Fitting an antibody to a bacterial DUF1653 protein

The surface this antibody covers is a patch of strands and loops, with a little helix, where aromatic side chains mingle with lysines and arginines. It belongs to a bacterial DUF1653 domain-containing protein, and the binder is an Fv, the paired heavy and light variable domains.

Target: MSADSLSSAPVPPIPVHPAGPLPGRYRHYKGKEYLVLGVARHSETEEELVTYRLLYGDYGLWVRPRAMFLETIEIDGRIQPRFAYVGAE

Starting Fv: VH: QVQLVQSGAEVKKPGASVKVSCKASGYTFANYAINWVRQAPGQGLEWMGWILAGLDSTNYAQKVQGRVTMTADTSTSTAYMDLRSLRSDDTAVYYCAREAPLSGPSFSSAMAVWGQGTTVTVSS VL: DIVMTQTPLSLSVTPGQPASISCKSSQSFDPSDRDTFSYWYLQKPGQPPQLLIYEISNRASGVPDRFSGSGSGTDFTLKISRVEAEDVGIYYCMQDSPYNDTFGQGTKVEIK

Predicted structure:
């Protein structure tokens, strides 16, 4: 075991889920923004959960089922994402 | 204790503009949206939009889009609503209201704390 | 735009009796849309509005338990199990929507 493995090397970033969502900022259709950190799995059910922070209020950390985060909604007859990607941090 | 204190009554002529202030205290101003809601005499409530000072983001009601600008000064904890090209049907009491800190995952729009209201009269 | 229709528009109640106010949205909420809610506000005479019910059925802080909210889809109800003199005022339902928060036209509740 080399000393390099114990030094100040940074922890690797959270892996990006191949089917999304990308980490970054998202705007909910009601106008507020959220910072997606990555996709977690529930240790008992294995359900995939998007982890994200509120960019308002207490800036708290929350989860939502991945399928529900990626849902679309219809507004004025147009299909759009419930959470729209707006950029990296 | 959370409080919102609004500026005093205004009388304006058609075509002018008005800027109403809402000074907040008792909470971290930047972290919660301030909504603006108006009420014409003898009429119901009409939502105008909100501003979230911490991200400098706004959301305006479609009816007033293009005539309203909502701003905030975090150094004085004060939100502002500027309504331009005033018409007589803009005569109303204007309220500011802070969103409830009820829940993040619910995406709630509850307005829990209200200012006292500012009467704006538009007449020739 | 979404229209919220309240019924009745005026309600005269004997003290101690129940009251019920209905609110109907012009557009069907997606029953699976977990992010759209209804709310109830009371505006007492000469006062700003106050929040009574949030997220369909939760009472705001300090609201007596004689107030209850319910509903789903396009239909929402506020019930007052025993009306008291202090409950006089105009009750507004509200719904959040993709473009606007939209209030109903109001229901005036008074004591007869």
């Amino acid at each position: 075991m080399s000393a390099d493995s114990l030094s100040s090397a940074p922890v690797p970033p959270i892996p990006v889920h191949p089917a999304g969502p990308l980490p970054g900022r998202y705007r909910h259709y009601k106008g507020k923004e959220y910072l997606v950190l990555g996709v977690a799995r529930h240790s008992e059910t294995e359900e995939e959960l998007v982890t994200y922070r509120l960019l308002y209020g207490d800036y708290g950390l929350w989860v939502r089922p991945r399928a529900m985060f990626l849902e679309t909604i219809e507004i004025d007859g147009r299909i759009q994402p419930r959470f729209a990607y707006v950029g990296a941090e | 204790q959370v409080q919102l204190v609004q500026s005093g009554a205004e009388v304006k002529k058609p075509g002018a503009s008005v800027k109403v202030s809402c000074k907040a205290s008792g909470y971290t101003f930047a972290n919660y949206a301030i909504n603006w809601v108006r009420q014409a005499p003898g009429q119901g409530l009409e939502w105008m939009g909100w501003i979230l000072a911490g991200l400098d983001s706004t959301n305006y009601a479609q009816k007033v889009q293009g005539r309203v600008t909502m701003t905030a000064d975090t150094s004085t904890s004060t939100a502002y609503m500027d309504l331009r090209s005033l018409r007589s049907d803009d005569t109303a009491v204007y309220y500011c209201a802070r969103e409830a800190p009820l829940s993040g995952p619910s995406f709630s729009s509850a307005m829990a704390v209200w200012g006292q209201g500012t009467t704006v009269t538009v007449s020739s | 735009d979404i229209v919220m229709t309240q019924t009745p528009l005026s309600l005269s109640v004997t003290p101690g009796q129940p009251a019920s106010i209905s609110c109907k949205s012009s557009q069907s909420f997606d029953p699976s849309d977990r992010d759209t809610f209804s709310y109830w506000y009371l505006q007492k005479p000469g006062q700003p509005p106050q929040l009574l019910i949030y997220e369909i059925s939760n009472r705001a802080s300090g609201v007596p338990d004689r107030f209850s909210g319910s509903g789903s889809g396009t239909d929402f109800t506020l019930k007052i199990s025993r009306v008291e003199a202090e409950d006089v005022g105009i009750y507004y339902c509200m719904q959040d929507s993709p473009y606007n928060d939209t209030f109903g036209q109001g229901t005036k509740v008074e004591i007869k």

Every structure and binding effect here comes from a computational model, and none is measured. Numbering runs sequentially along each chain, without an antibody numbering scheme. Each variant is built on and compared with the parent, the best design so far.

Problem: What does heavy Leu55Phe + light Asp33Ser + light Asp35Ser do? Heavy Leu55 touches target Leu55, and light Asp33 has no stable partner. Light Asp35, in CDR-L1, hydrogen-bonds to target His28 and forms salt bridges with Arg64 and Arg82.

Solution: Predicted affinity decreases. Heavy Phe55 adds target Tyr59, but light Ser35 holds nothing. Removing an acid from between the target's arginines is the likeliest cost.

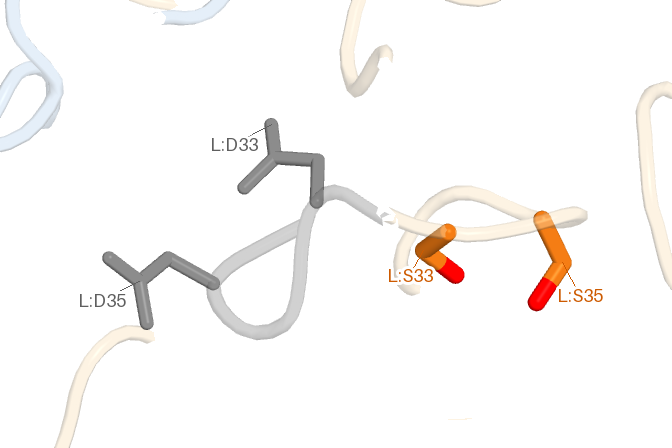
Light Asp35Ser and Asp33Ser, with old side chains gray, new ones orange, and no target residue (blue in other close-ups) near enough to draw. These views use one predicted model apiece and draw its polar contacts as dashes; the text counts only contacts that most of the models share.

Problem: How does heavy Glu99Gln + light Asp33Lys + light Thr36Trp fare? Heavy Glu99 pairs with target Lys32, light Asp33 is unengaged, and light Thr36 hydrogen-bonds to target Tyr29.

Solution: The variant is computed to be unfavorable. Neutral heavy Gln99 only grazes target Lys32, light Trp36 finds no partner, and light Lys33 lies against target Arg82. Making the binder more positive probably suits this basic patch poorly.

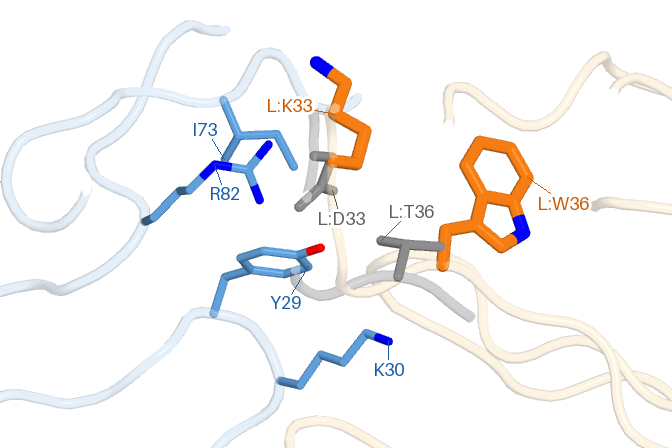
Light Asp33Lys and Thr36Trp with target Tyr29, Lys30, Ile73 and Arg82.

Problem: What about heavy Gly104Leu + heavy Phe107Tyr + light Phe37Met? Heavy Phe107, in CDR-H3, nestles among target His28, Tyr34, Arg64 and Phe83. The other two barely reach the target.

Solution: This is predicted to diminish binding. Heavy Tyr107 hydrogen-bonds to target Arg64 but leaves the aromatic neighbors, suggesting that the pocket has little room for a hydroxyl.

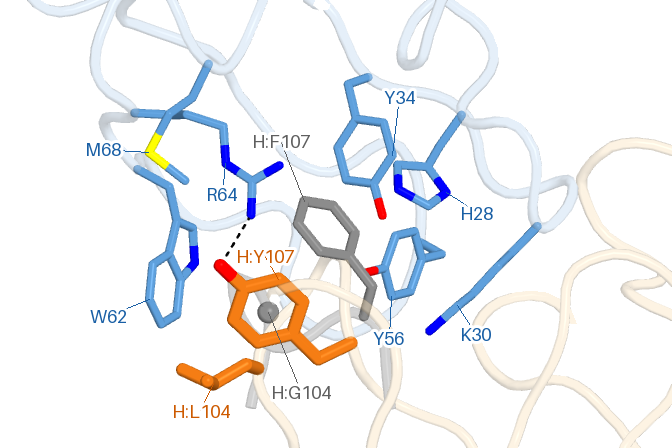
Heavy Phe107Tyr and Gly104Leu with target His28, Tyr34, Trp62 and Arg64.

Problem: What follows from heavy Gly54Asn + heavy Pro105Ser + light Pro98Tyr + light Tyr99Leu? Heavy Gly54 is free, and heavy Pro105 rests on target Trp62. Both light residues touch target Ile75, and Pro98 also meets Tyr29.

Solution: Predicted affinity increases, and this variant becomes the parent. Heavy Asn54 and Asn31 now hydrogen-bond to target Tyr59, heavy Ser106 bonds to target Tyr52, and light Tyr98 covers target Ile75. The new polar contacts plausibly help, though no substitution is tested alone.

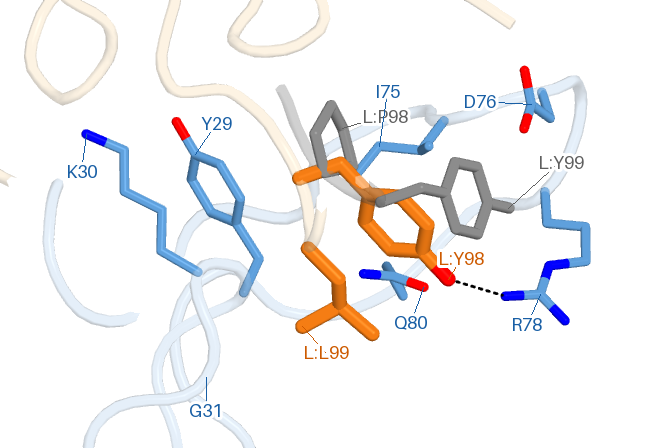
Light Pro98Tyr and Tyr99Leu with target Tyr29, Lys30 and Ile75.

Problem: Where does heavy Tyr32Val + heavy Leu102Tyr + light Asp35Glu lead? Heavy Tyr32 lies against target Gly57, heavy Leu102 makes no contact, and light Asp35 bridges the target's arginines.

Solution: The combination is predicted to be harmful. Light Glu35 keeps the salt bridges, but heavy Val32 loses target Gly57 and heavy Ser106 loses Tyr52, Leu54 and Trp62. Light Asp30 also approaches target Glu71, a like charge. Any of these could contribute.

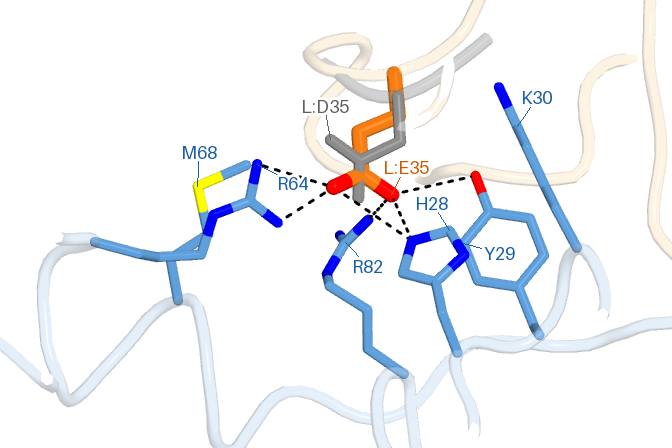
Light Asp35Glu with target His28, Tyr29, Arg64 and Arg82.

Problem: What is the effect of heavy Asn31Tyr + heavy Ser106Val + light Asp96Trp? Heavy Asn31 and Ser106 hydrogen-bond to target Tyr59 and Tyr52, respectively. Light Asp96 pairs with target Lys30.

Solution: Predicted affinity decreases sharply. The replacements still touch the target, but those hydrogen bonds and the salt bridge vanish. Nonpolar contact apparently cannot cover the combined loss.

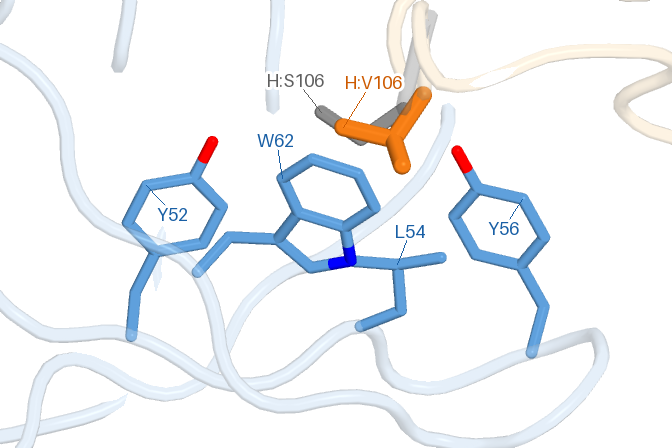
Heavy Ser106Val with target Tyr52, Leu54, Tyr56 and Trp62.

Problem: What happens with heavy Asn54Gly + heavy Ser105Pro + light Tyr98Pro, all returns to starting residues? Heavy Asn54 bonds to target Tyr59, heavy Ser105 skims Trp62, and light Tyr98 touches Ile75.

Solution: The reversal is computed to be unfavorable. Both prolines make contact, but the hydrogen bonds to target Tyr59 and Tyr52 disappear. Light Leu99 remains, so it seems insufficient to explain the earlier gain.

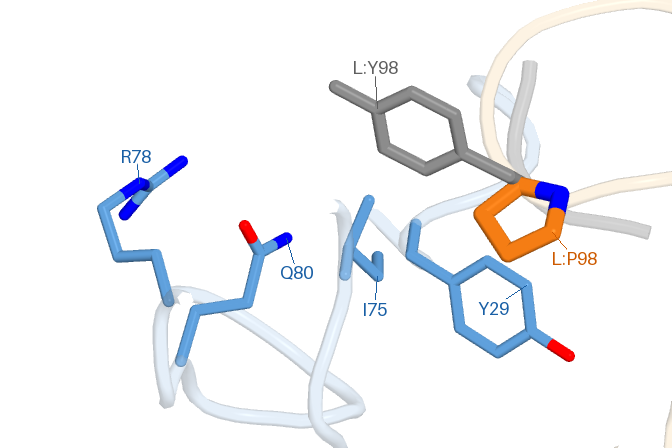
Light Tyr98Pro with target Tyr29, Ile75, Arg78 and Gln80.

Problem: How does heavy Asn31Ser + heavy Ser106Phe + light Asp30Ser compare? The heavy residues bond to target Tyr59 and Tyr52, while light Asp30 engages target Tyr29 and Arg82.

Solution: The model predicts diminished binding. Heavy Ser31 keeps target Gly57 but misses Tyr59, heavy Phe106 cannot bond to Tyr52, and light Ser30 gives up the salt bridge. Again, the summed polar losses are a likely cause.

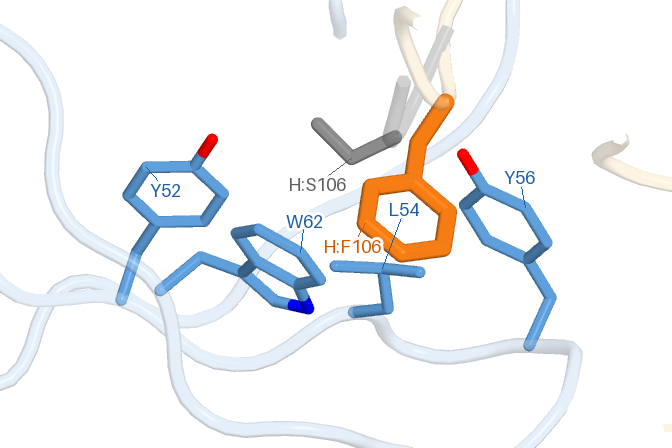
Heavy Ser106Phe with target Tyr52, Leu54, Tyr56 and Trp62.

Problem: What comes of heavy Phe107Trp + light Arg34Tyr + light Asp96Tyr? Heavy Phe107 occupies the aromatic pocket, light Arg34 touches target Met68, and light Asp96 pairs with target Lys30.

Solution: These substitutions are predicted to be harmful. Heavy Trp107 loses target Tyr34 and its backbone bond to Lys30, although light Tyr34 adds target Arg82. Light Tyr96 touches the lysine without balancing its charge, probably part of the penalty.

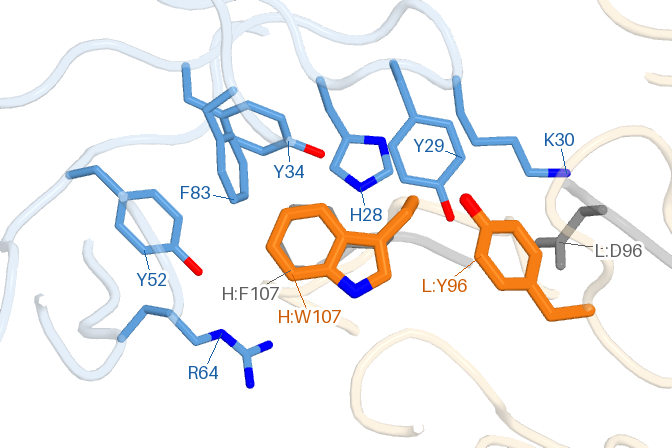
Heavy Phe107Trp and light Asp96Tyr with target His28, Lys30, Tyr34, Arg64 and Phe83.

Problem: How does the interface respond to heavy Leu52Ile + heavy Ser106Pro + heavy Phe107Pro? Heavy Leu52 touches target Tyr56, heavy Ser106 bonds to target Tyr52, and heavy Phe107 fills its pocket.

Solution: Predicted affinity is about unchanged, so the parent stays. Heavy Ile52 adds target Lys32, heavy Pro106 makes a backbone bond to target Arg64, and heavy Pro107 touches His28 and Lys30. Loop stiffening may compensate for the losses, but neither the Tyr52 bond nor the phenylalanine looks indispensable.

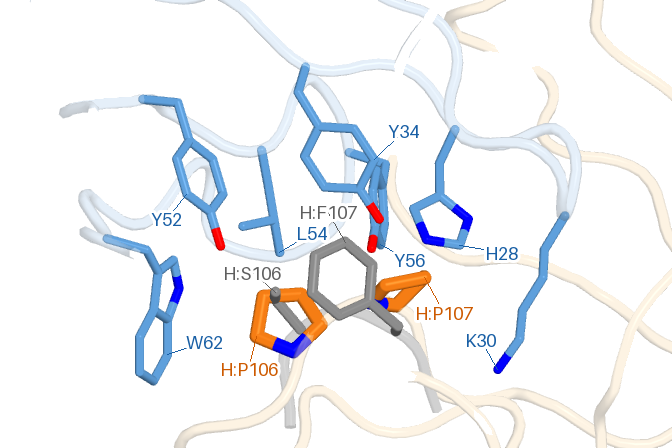
Heavy Ser106Pro and Phe107Pro with target His28, Lys30, Leu54 and Trp62.

Problem: What does heavy Tyr32Phe + heavy Leu55Ala + light Leu99Tyr change? Heavy Tyr32 meets target Gly57, heavy Leu55 only brushes the surface, and light Leu99 has no steady partner.

Solution: The set is predicted to be harmless, but brings no gain and is dropped. Heavy Phe32 keeps target Gly57, suggesting the ring matters more than the hydroxyl. Heavy Ala55 touches nothing, and light Tyr99 regains target Ile75.

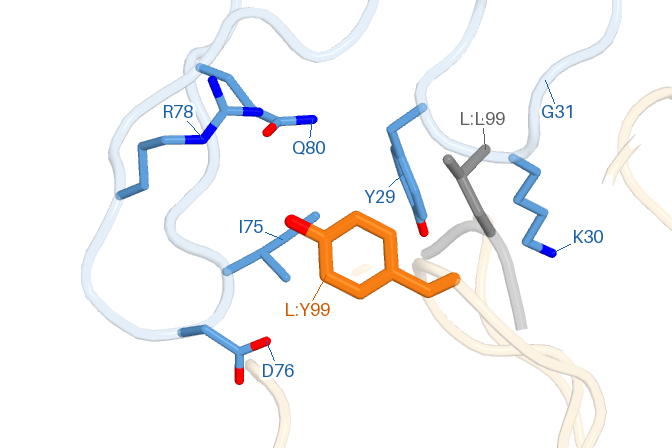
Light Leu99Tyr with target Tyr29, Lys30 and Ile75.

Problem: What results from heavy Pro101Ile + heavy Ser106Glu + light Ser97Arg? Only heavy Ser106 is engaged, bonding to target Tyr34, Tyr52 and Tyr56 beside Leu54 and Trp62.

Solution: This is predicted to boost binding, and it becomes the parent. Heavy Ile101 meets target Tyr56, while heavy Glu106 keeps the Tyr52 bond and light Arg97 stays free. In CDR-H2, heavy Leu52 and Leu55 gain target Lys32, and heavy Ser57 bonds to the Gly31 backbone. Added packing with polar bonding retained may explain the gain.

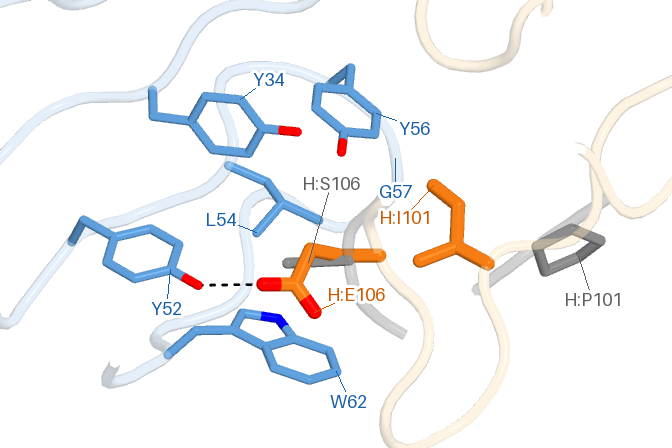
Heavy Ser106Glu and Pro101Ile with target Tyr52, Leu54, Tyr56 and Trp62.

Problem: How does heavy Asn54Tyr + heavy Ser57Tyr + heavy Ser105Leu + light Ser32Leu perform? Heavy Asn54 bonds to target Tyr59 and the Leu55 backbone, and heavy Ser57 to the Gly31 backbone. The other serines scarcely touch the target.

Solution: The variant is computed to be strongly unfavorable. The pose shifts and those bonds break, although heavy Tyr57 finds target Glu33 and heavy Glu106 reaches Arg64 and Arg82. Bulky rings probably dislodge the close-fitting CDR-H2.

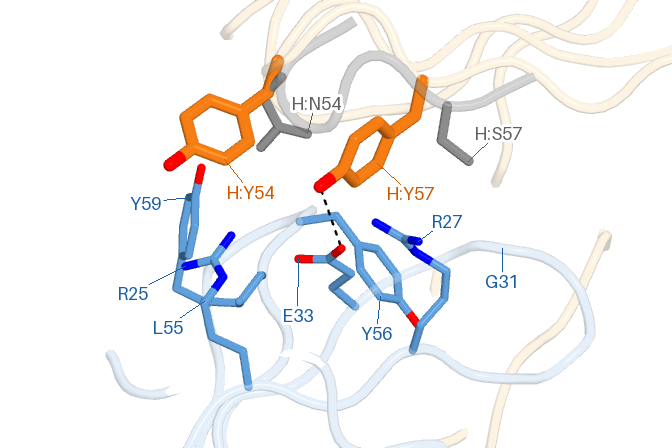
Heavy Ser57Tyr and Asn54Tyr with target Gly31, Glu33, Leu55 and Tyr59.

Problem: And heavy Tyr32Arg + heavy Asn54Val + heavy Leu55Ile + heavy Ser103Asp? In order, the old residues contact target Gly57, Tyr59 and Leu55, Lys32 and Glu33, and, faintly, Trp62.

Solution: A large decrease in affinity is predicted. Heavy Ile55 keeps its contacts, but heavy Arg32 and Asp103 have none. Heavy Val54 touches target Tyr56 yet lacks asparagine's hydrogen-bonding amide. Losing both that amide and the ring over Gly57 likely weakens this edge.

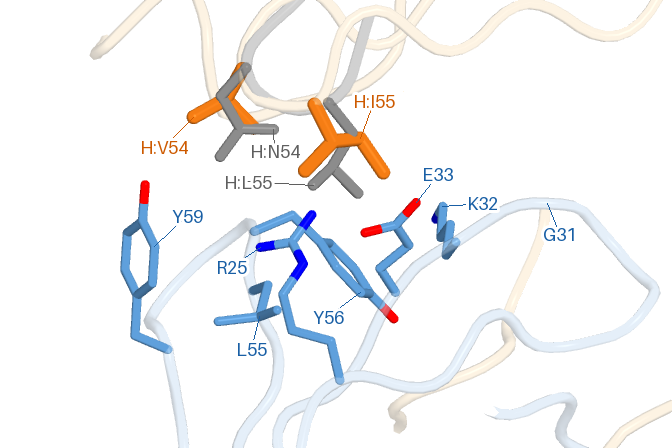
Heavy Leu55Ile and Asn54Val with target Lys32, Glu33, Tyr56 and Tyr59.

Problem: What does heavy Ser105Asp + heavy Ser109Asn + light Thr36Asn + light Tyr98Ala bring? Light Tyr98 covers target Ile73 and Ile75, while the others make little or no contact.

Solution: Predicted affinity holds roughly level, and the parent is kept. Light Ala98 trades the isoleucines for a backbone bond to target Lys30. Light Asp101 replaces Asp96 as that lysine's partner, which may cushion the change.

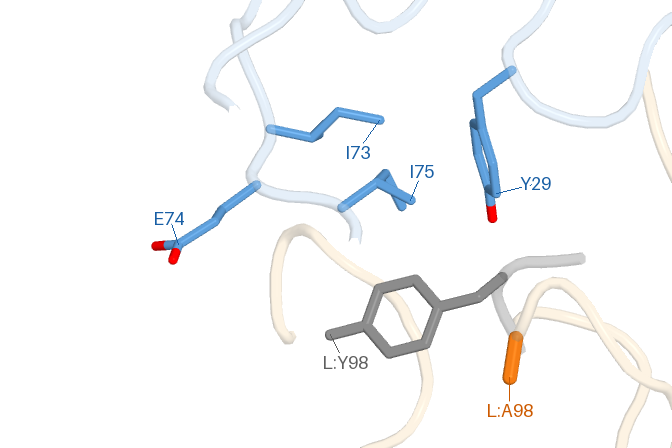
Light Tyr98Ala with target Tyr29, Ile73, Glu74 and Ile75.

The best design carries heavy Gly54Asn + Pro101Ile + Pro105Ser + Ser106Glu and light Ser97Arg + Pro98Tyr + Tyr99Leu. Its predicted binding is far better than the starting Fv's, with moderate confidence in the modelled interface.

Final Fv: VH: QVQLVQSGAEVKKPGASVKVSCKASGYTFANYAINWVRQAPGQGLEWMGWILANLDSTNYAQKVQGRVTMTADTSTSTAYMDLRSLRSDDTAVYYCAREAILSGSEFSSAMAVWGQGTTVTVSS VL: DIVMTQTPLSLSVTPGQPASISCKSSQSFDPSDRDTFSYWYLQKPGQPPQLLIYEISNRASGVPDRFSGSGSGTDFTLKISRVEAEDVGIYYCMQDRYLNDTFGQGTKVEIK

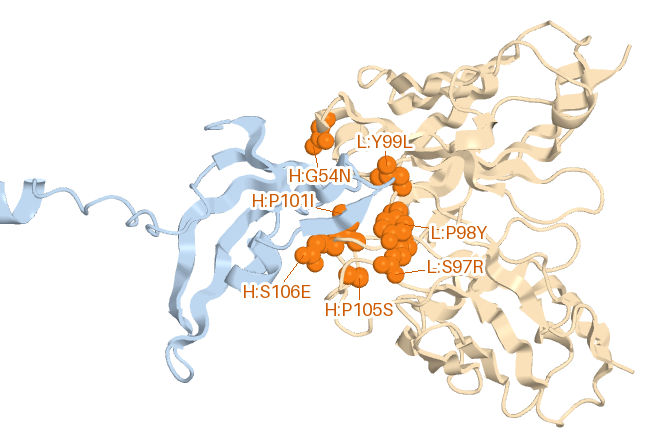
The final complex, with the target pale blue, the binder pale orange and the changed side chains as orange spheres.

Since substitutions come in groups, lessons about single positions are inferences. The predictions favor acids facing the target's basic residues: light Asp35 at Arg64 and Arg82, light Asp96 at Lys30, and heavy Glu99 at Lys32. They favor asparagines at heavy 31 and 54 for target Tyr59, an aromatic ring at heavy 32 over Gly57, and a small polar residue at heavy 57.

In CDR-H3, the preferred combination is heavy Ile101 against target Tyr56, Glu106 bonding to Tyr52, and Phe107 in the aromatic pocket, though prolines at 106 and 107 are tolerated in an earlier parent. Light 98 and 99 appear more forgiving. The predictions argue against removing the acids, enlarging heavy 107, or crowding CDR-H2's hydrogen-bonding positions with bulky side chains.